Editing an antibody Fv against a phage portal protein

Target, phage portal protein (possibly a single domain of it): MSAAACILYSDVPERLLISSIRHRDGVTEADLIAFDECPFSGEITETEHGMQIAFPWPRNRTMRHAIGDWLTHHGINFTVVM

Starting Fv, numbered sequentially along each chain, its residues tagged VH or VL below: VH: QVQLVQSGAEVKKPGSSVKVSCKASGGTLSILGISWVRQAPGQGLEWMGWIVPLYGAENYAQKFQGRVIITADESSNTAYMELNSLKSEDTAVYYCAKDHYLYSITHSYILRLVTHIWGQGTMVTVSS VL: DIVLTQTPLSLPVSLGDQASISCRSSQSLVGSDGSNSLHWYLQKPGQSPKLLIYKASNRFSGVPDRFSGSGSGTDFTLKISRVEAEDLGVYFCSQTFNSDSTTFGAGTKLELK

The two are predicted to dock like this:
């Protein structure tokens, strides 16, 4: 069971959305988004509260800091979901 | 915003090597995808290879395999491209460029999506 | 390697003209997600290339809407609805179908008549 850092799509600054690239995984059909200079892709899901994006929240500290620092640098509030 | 600033022009003799630097500013090199692309005078573009330091990912175009080495020095935030056994046909402008990439840790793959920020280029002239 | 063939190699225009540039791939560029890994760049004289269109039809951030891309599979087109002086230069198509290799078309020089 993998932890995720979850954000609201509406909380993403427009400049990041404009330069992002969407990619649908050909096998799982997951709706992925690659933000420029982001170490991981996020997965977009529809919820009753609008679109959300989930990033991996890995156990490896270096990788966790890479995604955490990216989110913090851009001022994006996130919730870790276990 | 990431900017890429390359080292200055070089004149080299055949058989020697060249090492071009590419310093990143406004971002952390280790999480960037960096491609190297060259352009001979009046010619088109040739992709040479790329690196993503965080993942230890690197790959080289078949034409340059064995002659090109792409590296990163995270302490100086600088990527390098070294081309060995230079010939006159290696005379070109050499670019470093930042790739937009997708990394899926869940599915264990990385995709180069597109190259969108380019350094200013470094002219390398190989002549006797 | 995937070969990209651009036509024409030189395209003389007057300002305000429509322009159309073709890129043909030696194999299909449609990925498993249904998208095409074909991109368009402009290189102005003395400058580095700049991205215009990615995945066949998506305008990159800040690119004017007079630029449009179309096509799928092996045949792709870049169109400029009204050529402006800043649009002059060499246009390249590029593919990233296999992420471990990239090839470029030979270029199309958009120049004044």
């Amino acid at each position: 069971m993998s932890a995720a850092a979850c954000i609201l799509y509406s909380d993403v600054p427009e400049r990041l959305l404009i330069s992002s690239i969407r990619h649908r995984d050909g096998v799982t059909e997951a709706d992925l988004i690659a933000f420029d200079e982001c170490p991981f892709s996020g997965e977009i899901t529809e919820t009753e509260h609008g679109m959300q994006i989930a990033f991996p929240w890995p156990r490896n500290r270096t990788m966790r800091h890479a995604i955490g620092d990216w989110l913090t640098h851009h001022g994006i509030n996130f919730t870790v979901v276990m | 915003q990431v900017q890429l600033v390359q080292s200055g022009a070089e004149v080299k003799k055949p058989g020697s090597s060249v090492k071009v630097s590419c310093k990143a500013s406004g971002g952390t090199l280790s999480i960037l995808g960096i491609s190297w692309v060259r352009q001979a005078p009046g010619q088109g573009l040739e992709w040479m290879g790329w690196i993503v330091p965080l993942y230890g990912a690197e790959n080289y175009a078949q034409k340059f395999q064995g002659r090109v080495i792409i590296t990163a020095d995270e302490s100086s935030n600088t990527a390098y491209m070294e081309l060995n056994s230079l010939k006159s046909e290696d005379t070109a402008v050499y670019y470093c460029a930042k790739d937009h990439y997708l990394y899926s840790i869940t599915h264990s793959y990385i995709l180069r999506l597109v190259t969108h920020i380019w350094g200013q280029g470094t002219m390398v002239t190989v002549s006797s | 390697d995937i070969v990209l063939t651009q036509t024409p190699l030189s395209l003389p225009v007057s300002l305000g003209d429509q322009a159309s540039i073709s890129c043909r791939s030696s194999q299909s560029l449609v990925g498993s997600d249904g998208s095409n890994s074909l991109h368009w760049y402009l290189q102005k004289p003395g400058q580095s290339p700049k991205l215009l269109i990615y995945k066949a039809s998506n305008r990159f951030s800040g690119v004017p809407d007079r630029f449009s891309g179309s096509g799928s599979g092996t045949d792709f087109t870049l169109k400029i609805s009204r050529v402006e002086a800043e649009d002059l230069g060499v246009y390249f198509c590029s593919q990233t179908f296999n992420s471990d290799s990239t090839t470029f078309g030979a270029g199309t020089k958009l120049e004044l008549k």

Every structure and every effect on binding here is a computed prediction, not a measurement.

Trial 1. In CDR-H3 of the starting design, the first reference, VH Y103 lies against target F40 and hydrogen-bonds through its backbone to S41, while VH L113 contacts target I21. Is the VH Y103K + L113A variant a weaker or stronger partner for the target?

Prediction: Much weaker, it appears, and it cannot be placed reliably. Both edits give up hydrophobic surface, so either could be responsible.

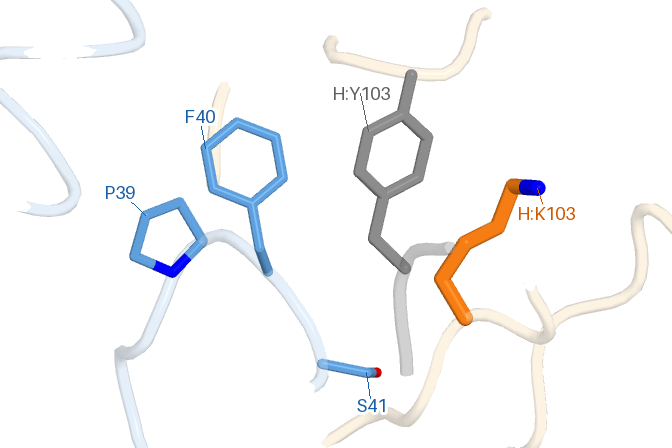
VH Y103K beside target P39, F40 and S41, with the old side chain gray, the new one orange and target residues blue. These views use one predicted model apiece and draw its polar contacts as dashes; the text goes by what most predictions agree on, which may be fewer bonds.

Trial 2. VH I31 in CDR-H1 grazes target E37. In CDR-H3, VH I105 contacts target F40 and P56, VH T106 has no steady partner, and VH L113 contacts target I21. True or false: VH I31T + I105F + T106S + L113V would favor binding.

Prediction: True, and this becomes the reference. VH T31 meets target P39 and M63, VH F105 rests on target A4, F55 and P56, and VH V113 keeps target I21. VH F105 and S106 both hydrogen-bond to target E43. The loop tip seems better anchored, though no single edit can be credited.

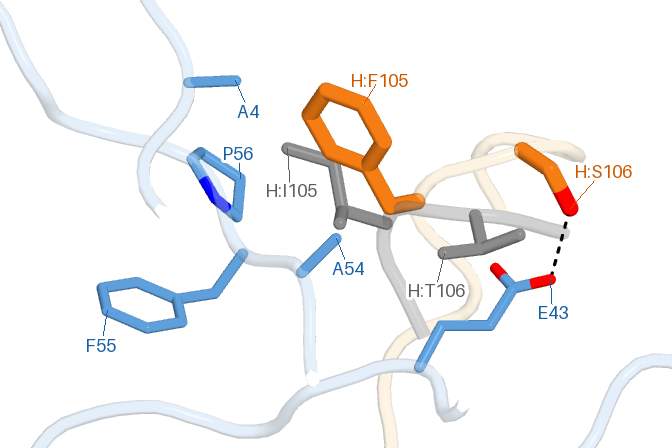
VH I105F + T106S near target A4, E43, A54, F55 and P56, with the old binder laid onto the new pose.

Trial 3. In CDR-H3, VH H100 contacts target I21, and VH H107 contacts target T28. Does VH H100F + H107S make a better or a worse binder?

Prediction: A worse binder. VH F100 adds target F35 and D36, but VH S107 hardly reaches target T28, and VH Y109 loses its hydrogen bond there. The loosening around that target residue may outweigh the gain.

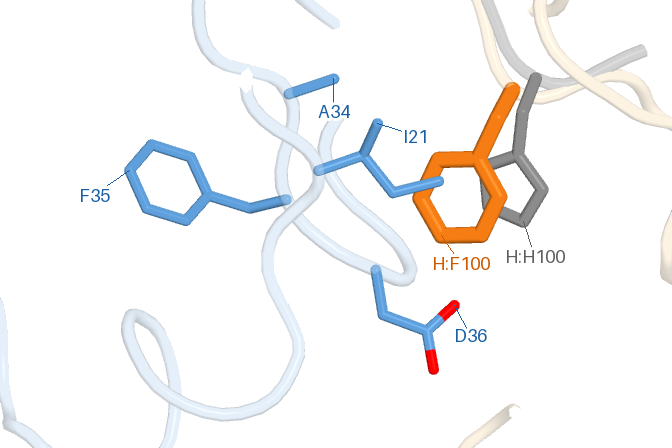
VH H100F with target I21, A34, F35 and D36.

Trial 4. VH S104 in CDR-H3 sits against target L32 and hydrogen-bonds to E43. Is the VH S104T variant a weaker or stronger partner?

Prediction: Far weaker, with no dependable pose. Threonine keeps the hydroxyl, so its extra methyl group probably crowds the site or strains the loop.

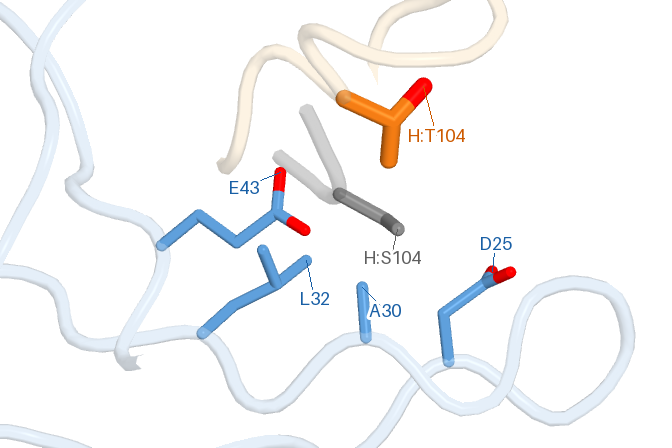
VH S104T with target D25, A30, L32 and E43.

Trial 5. VH L102 in CDR-H3 spans target I21, H23, L32, I33 and A34. True or false: VH L102I would favor binding.

Prediction: False; it would strongly disfavor binding. Isoleucine retains only target H23 and L32, and CDR-H1 loses contacts with the target helix at M63 and A66. The two side chains are equal in size, so branching nearer the backbone probably spoils the fit.

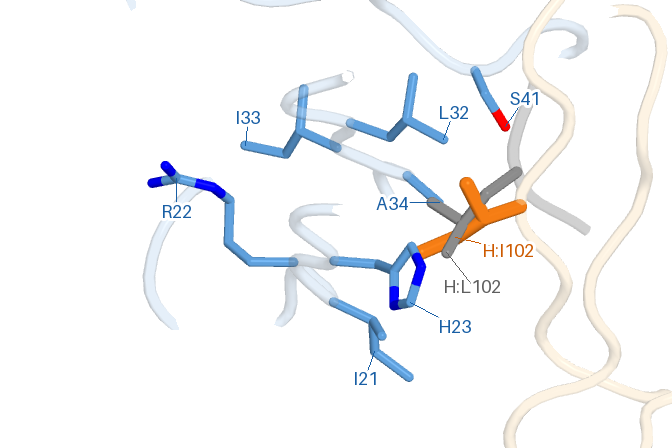
VH L102I with target I21, H23, L32, I33 and A34.

Trial 6. VH F105 covers target A4, F55 and P56, and VH S106 bonds to target E43. VH H107 touches target T28, while VH Y109 hydrogen-bonds to target D25 and T28. Would VH F105E + S106N + H107Y + Y109H give a better or a worse binder?

Prediction: A much worse binder, with no trustworthy pose. A carboxylate on a hydrophobic patch beside acidic target E43 is a likely liability, though the other edits may contribute.

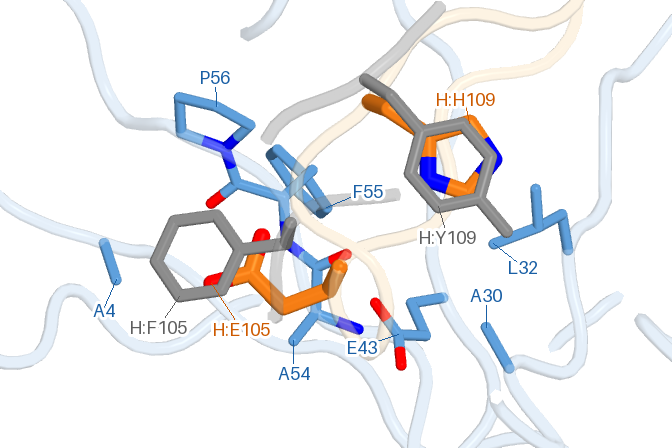
VH F105E + Y109H near target A4, L32, E43, F55 and P56, with the variant laid onto the earlier design's pose.

Trial 7. In CDR-H2, VH P53 brushes target M63, and VH Y55 contacts target P56 and bonds to the S41 backbone. VH S104 bonds to target E43, and VH Y109 to target D25 and T28. Is VH P53L + Y55G + S104M + Y109F a weaker or stronger partner?

Prediction: Much weaker, it appears, and its placement is uncertain. Hydrogen-bonding hydroxyls vanish from both loops, and methionine enlarges a position where even threonine fares badly. Any of these could explain the drop.

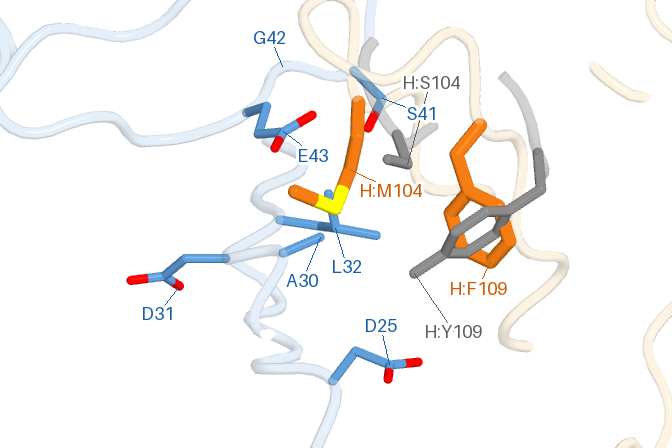
VH S104M + Y109F near target D25, A30, L32 and E43, with the variant laid onto the earlier design's pose.

Trial 8. VH S106 bonds to target E43 through backbone and side chain. VL D33 in CDR-L1 touches and hydrogen-bonds to target H23. True or false: VH S106A + VL D33Y would favor binding.

Prediction: False; it would disfavor binding considerably. VH A106 only skims target E43, and VL Y33 leaves target H23 for R24 and D25. Each edit removes a polar anchor that the new contacts apparently cannot replace.

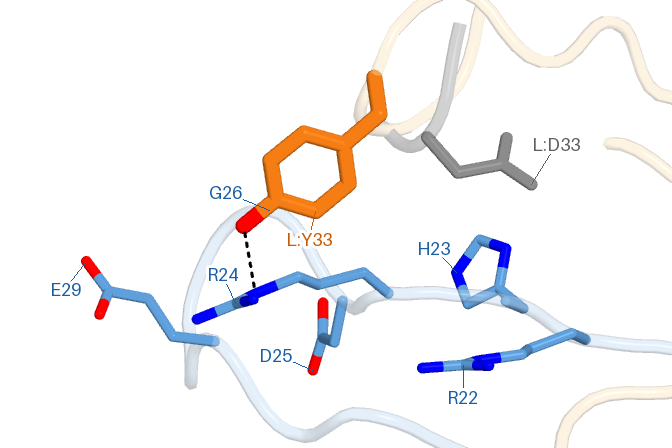
VL D33Y with target H23, R24, D25 and G26.

Trial 9. VH H100 contacts target I21, while VL S37 in CDR-L1 has no steady target contact. Does VH H100F + VL S37A make a better or a worse binder?

Prediction: A better binder, and the new reference. VH F100 touches target I21 and D36, VH Y109 gains target L32 but loses its D25 bond, and VL A37 stays out of contact. Phenylalanine plausibly suits the nonpolar target I21, which would implicate VH H107S in trial 3, but an indirect benefit from the VL edit remains possible.

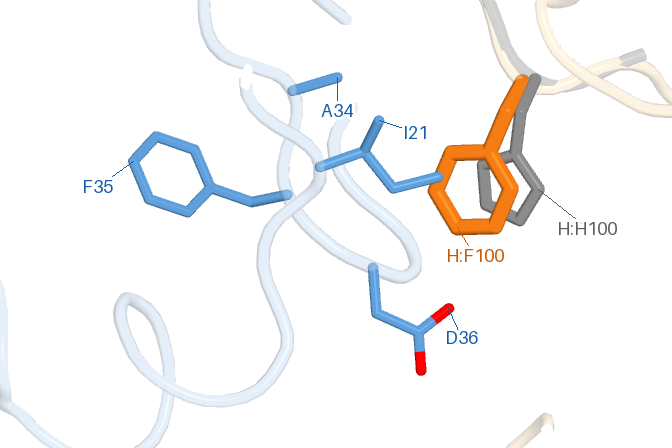
VH H100F beside target I21, A34, F35 and D36.

Trial 10. VH H107 rests against target T28, and VH H116, near the end of CDR-H3, grazes target D36. Is VH H107S + H116T a weaker or stronger partner?

Prediction: Far weaker. VH S107 keeps little contact, VH T116 has no steady partner, and VH Y109 again loses its bond to target T28. The echo of trial 3 suggests that VH H107 supports this edge, though neither edit is tested alone.

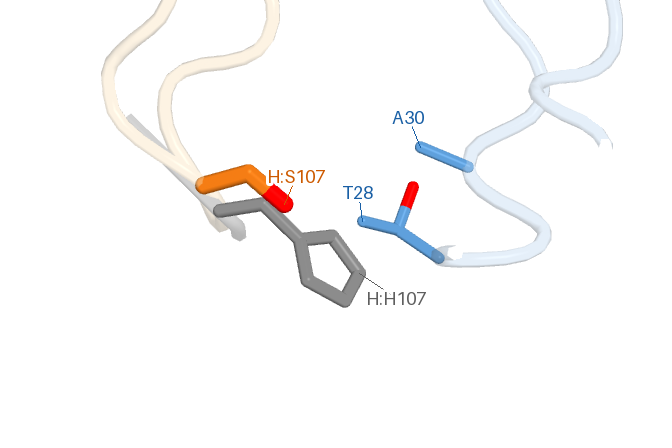
VH H107S with target T28 and A30.

Trial 11. VH T28 in CDR-H1 meets A66 on the target helix. True or false: VH T28K would favor binding.

Prediction: False; it would strongly disfavor binding. Lysine keeps target A66 and adds T62, so the contacts do not explain the loss. A long, charged side chain with no acidic partner may be costly here.

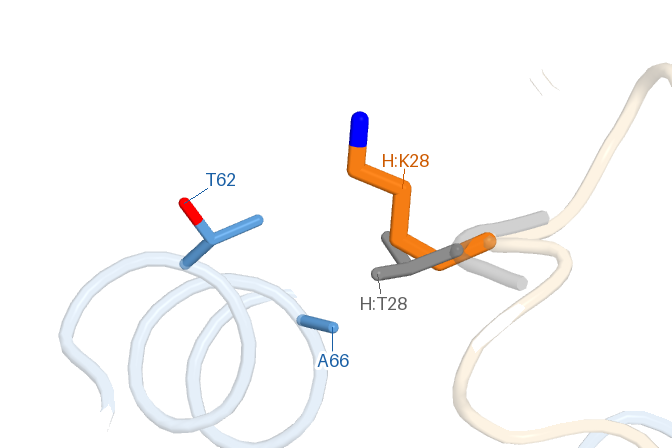
VH T28K with target T62 and A66.

Trial 12. VH F105 lies on target A4, F55 and P56, its backbone bonded to E43. Would VH F105M give a better or a worse binder?

Prediction: A better binder, which becomes the reference. Methionine preserves those contacts and adds target A54. Its flexible, nonpolar chain probably follows this patch more closely than a rigid ring can.

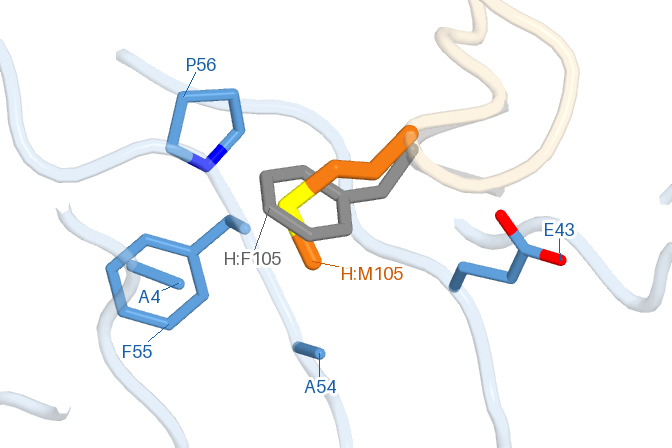
VH F105M with target A4, E43, A54, F55 and P56.

Trial 13. VH G26 brushes target E37, and VH Y55 engages target S41 and P56. VH L111 contacts target H23, and VH H116 grazes target D36. Is VH G26L + Y55W + L111F + H116W a weaker or stronger partner?

Prediction: Much weaker, it appears, with no reliable placement. Every edit adds bulk, so crowding is plausible, but it cannot be traced to one position.

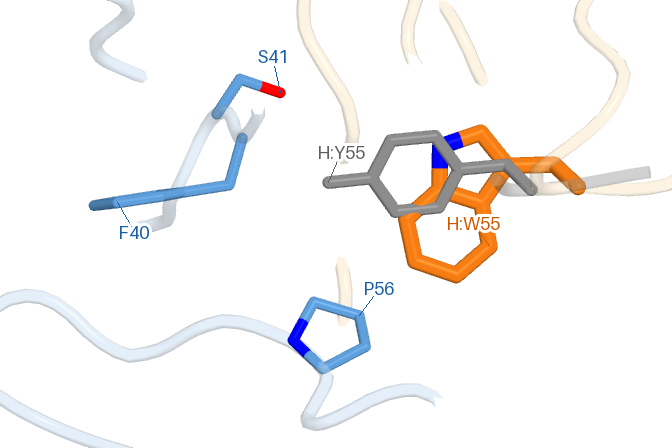
VH Y55W with target F40, S41 and P56.

Trial 14. VH L102 now contacts target H23, L32, I33 and A34, and VH H116 lightly touches target D36. True or false: VH L102I + H116T would favor binding.

Prediction: False; it would disfavor binding markedly. VH I102 loses target I33 and A34, and VH T116 has no lasting contact. Given trial 5, the isoleucine may be enough to explain this.

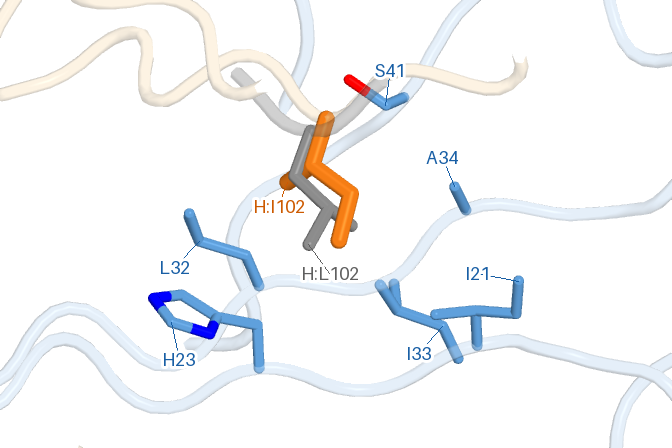
VH L102I with target H23, L32, I33 and A34.

Trial 15. VH S30 touches target M63, VH L54 covers target F40, P58 and M63, VH I117 skims target E37, and VL D33 bonds to target H23. Does VH S30R + L54D + I117Y + VL D33Y make a better or a worse binder?

Prediction: A far worse binder. VH R30 keeps target M63, VH Y117 bonds to target D36, and VL Y33 switches to target R24. VH D54, however, loses target F40 and P58. Putting a charge on that nonpolar surface may cost more than the new bonds return.

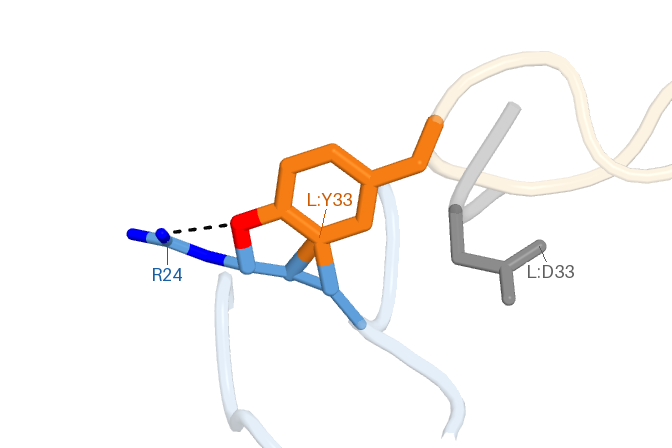
VL D33Y beside target R24, with the old binder laid onto the new pose.

Trial 16. VH Y55 bonds to the target S41 backbone and touches P56, while VH S104 engages target L32 and E43. Is VH Y55F + S104T a weaker or stronger partner?

Prediction: Far weaker. VH F55, lacking the hydroxyl, has no steady contact, and VH T104 loses target E43 and only brushes L32. Threonine alone is damaging in trial 4, so the share due to VH Y55F is unknown.

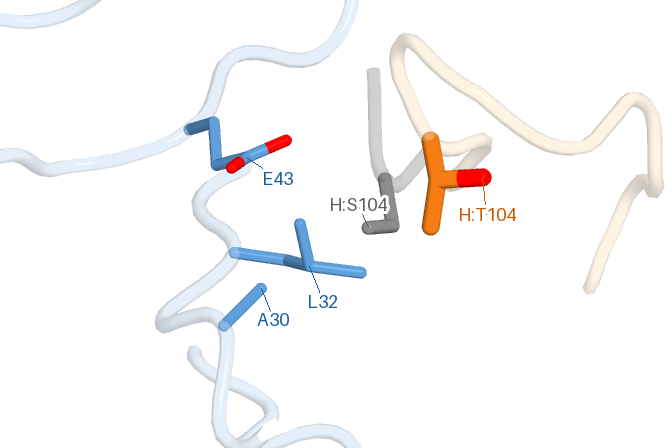
VH S104T with target A30, L32 and E43.

Trial 17. VH L102 sits against target H23, L32, I33 and A34 in a reference that now includes VH F100 and M105. True or false: VH L102I alone would favor binding here.

Prediction: False; it would strongly disfavor binding again. Target I33 and A34 drop out of reach, and the hydrogen bonds of VH Y55 and S104 disappear. Leucine's shape seems to help seat the surrounding loops.

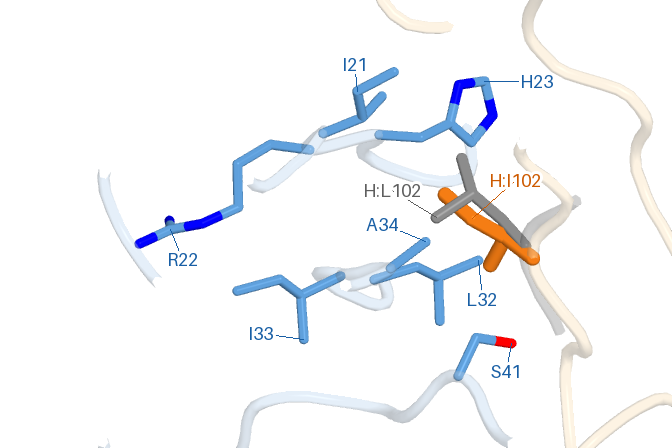
VH L102I among target H23, L32, I33, A34 and S41.

Trial 18. VH Y103 touches target P56 and bonds through its backbone to S41. VH V113 and the framework residue VL Y54 both contact target I21, and VL D33 bonds to target H23. Would VH Y103I + V113T + VL D33N + Y54K give a better or a worse binder?

Prediction: A much worse binder. VH I103 keeps target S41 but loses P56, and VL N33 loses the bond to target H23. VH T113 scarcely reaches target I21, while VL K54 turns to the target S19 backbone. Uncovering the hydrophobic target I21 is one plausible cost among several.

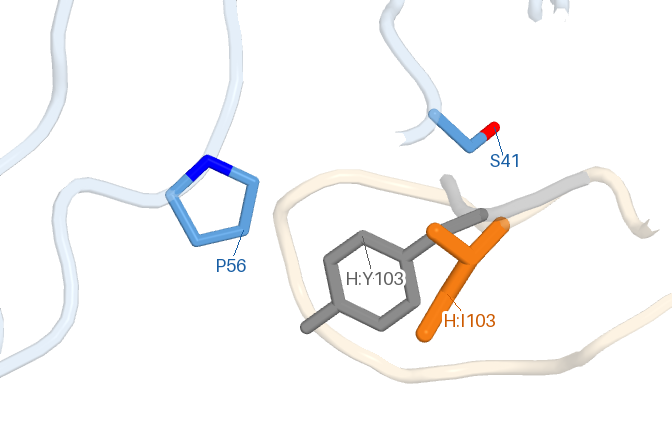
VH Y103I with target S41 and P56.

The best design overall comes from trial 12. It carries VH I31T + H100F + I105M + T106S + L113V + VL S37A, has a confidently modelled interface, and is predicted to bind far better than the start.

Final sequence: VH: QVQLVQSGAEVKKPGSSVKVSCKASGGTLSTLGISWVRQAPGQGLEWMGWIVPLYGAENYAQKFQGRVIITADESSNTAYMELNSLKSEDTAVYYCAKDFYLYSMSHSYILRVVTHIWGQGTMVTVSS VL: DIVLTQTPLSLPVSLGDQASISCRSSQSLVGSDGSNALHWYLQKPGQSPKLLIYKASNRFSGVPDRFSGSGSGTDFTLKISRVEAEDLGVYFCSQTFNSDSTTFGAGTKLELK

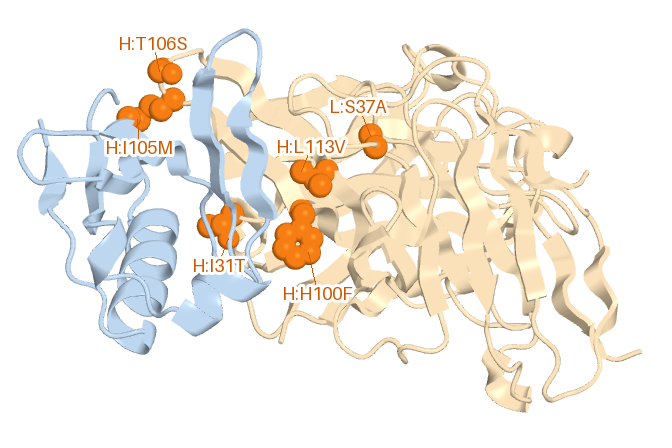
The final complex, with the target pale blue, the binder pale orange and the side chains that differ from the start as orange spheres.

The predictions favor a closely fitted CDR-H3. Single edits give the firmest evidence: leucine at VH 102 against target H23 and L32 to A34, serine at VH 104 beside target E43, and flexible, nonpolar methionine at VH 105 on target A4 and A54 to P56. In CDR-H1, threonine is preferred to lysine at VH 28, facing target A66.

Combined edits suggest the rest less firmly. Target I21 appears to want nonpolar cover from VH F100, VH V113 and VL Y54, as do target F40, P58 and M63 from VH L54. VH Y55 and Y103 hold target S41 and P56, and VH H107 and Y109 hold target T28. Small polar side chains supply hydrogen bonds, from VH S106 to target E43 and from VL D33 to target H23.

The predictions argue against beta-branched replacements at VH 102 and 104, charges on the nonpolar patches, removal of hydrogen-bonding groups, and added bulk at several sites at once. On this target, even a conservative swap or an extra contact can accompany much weaker predicted binding.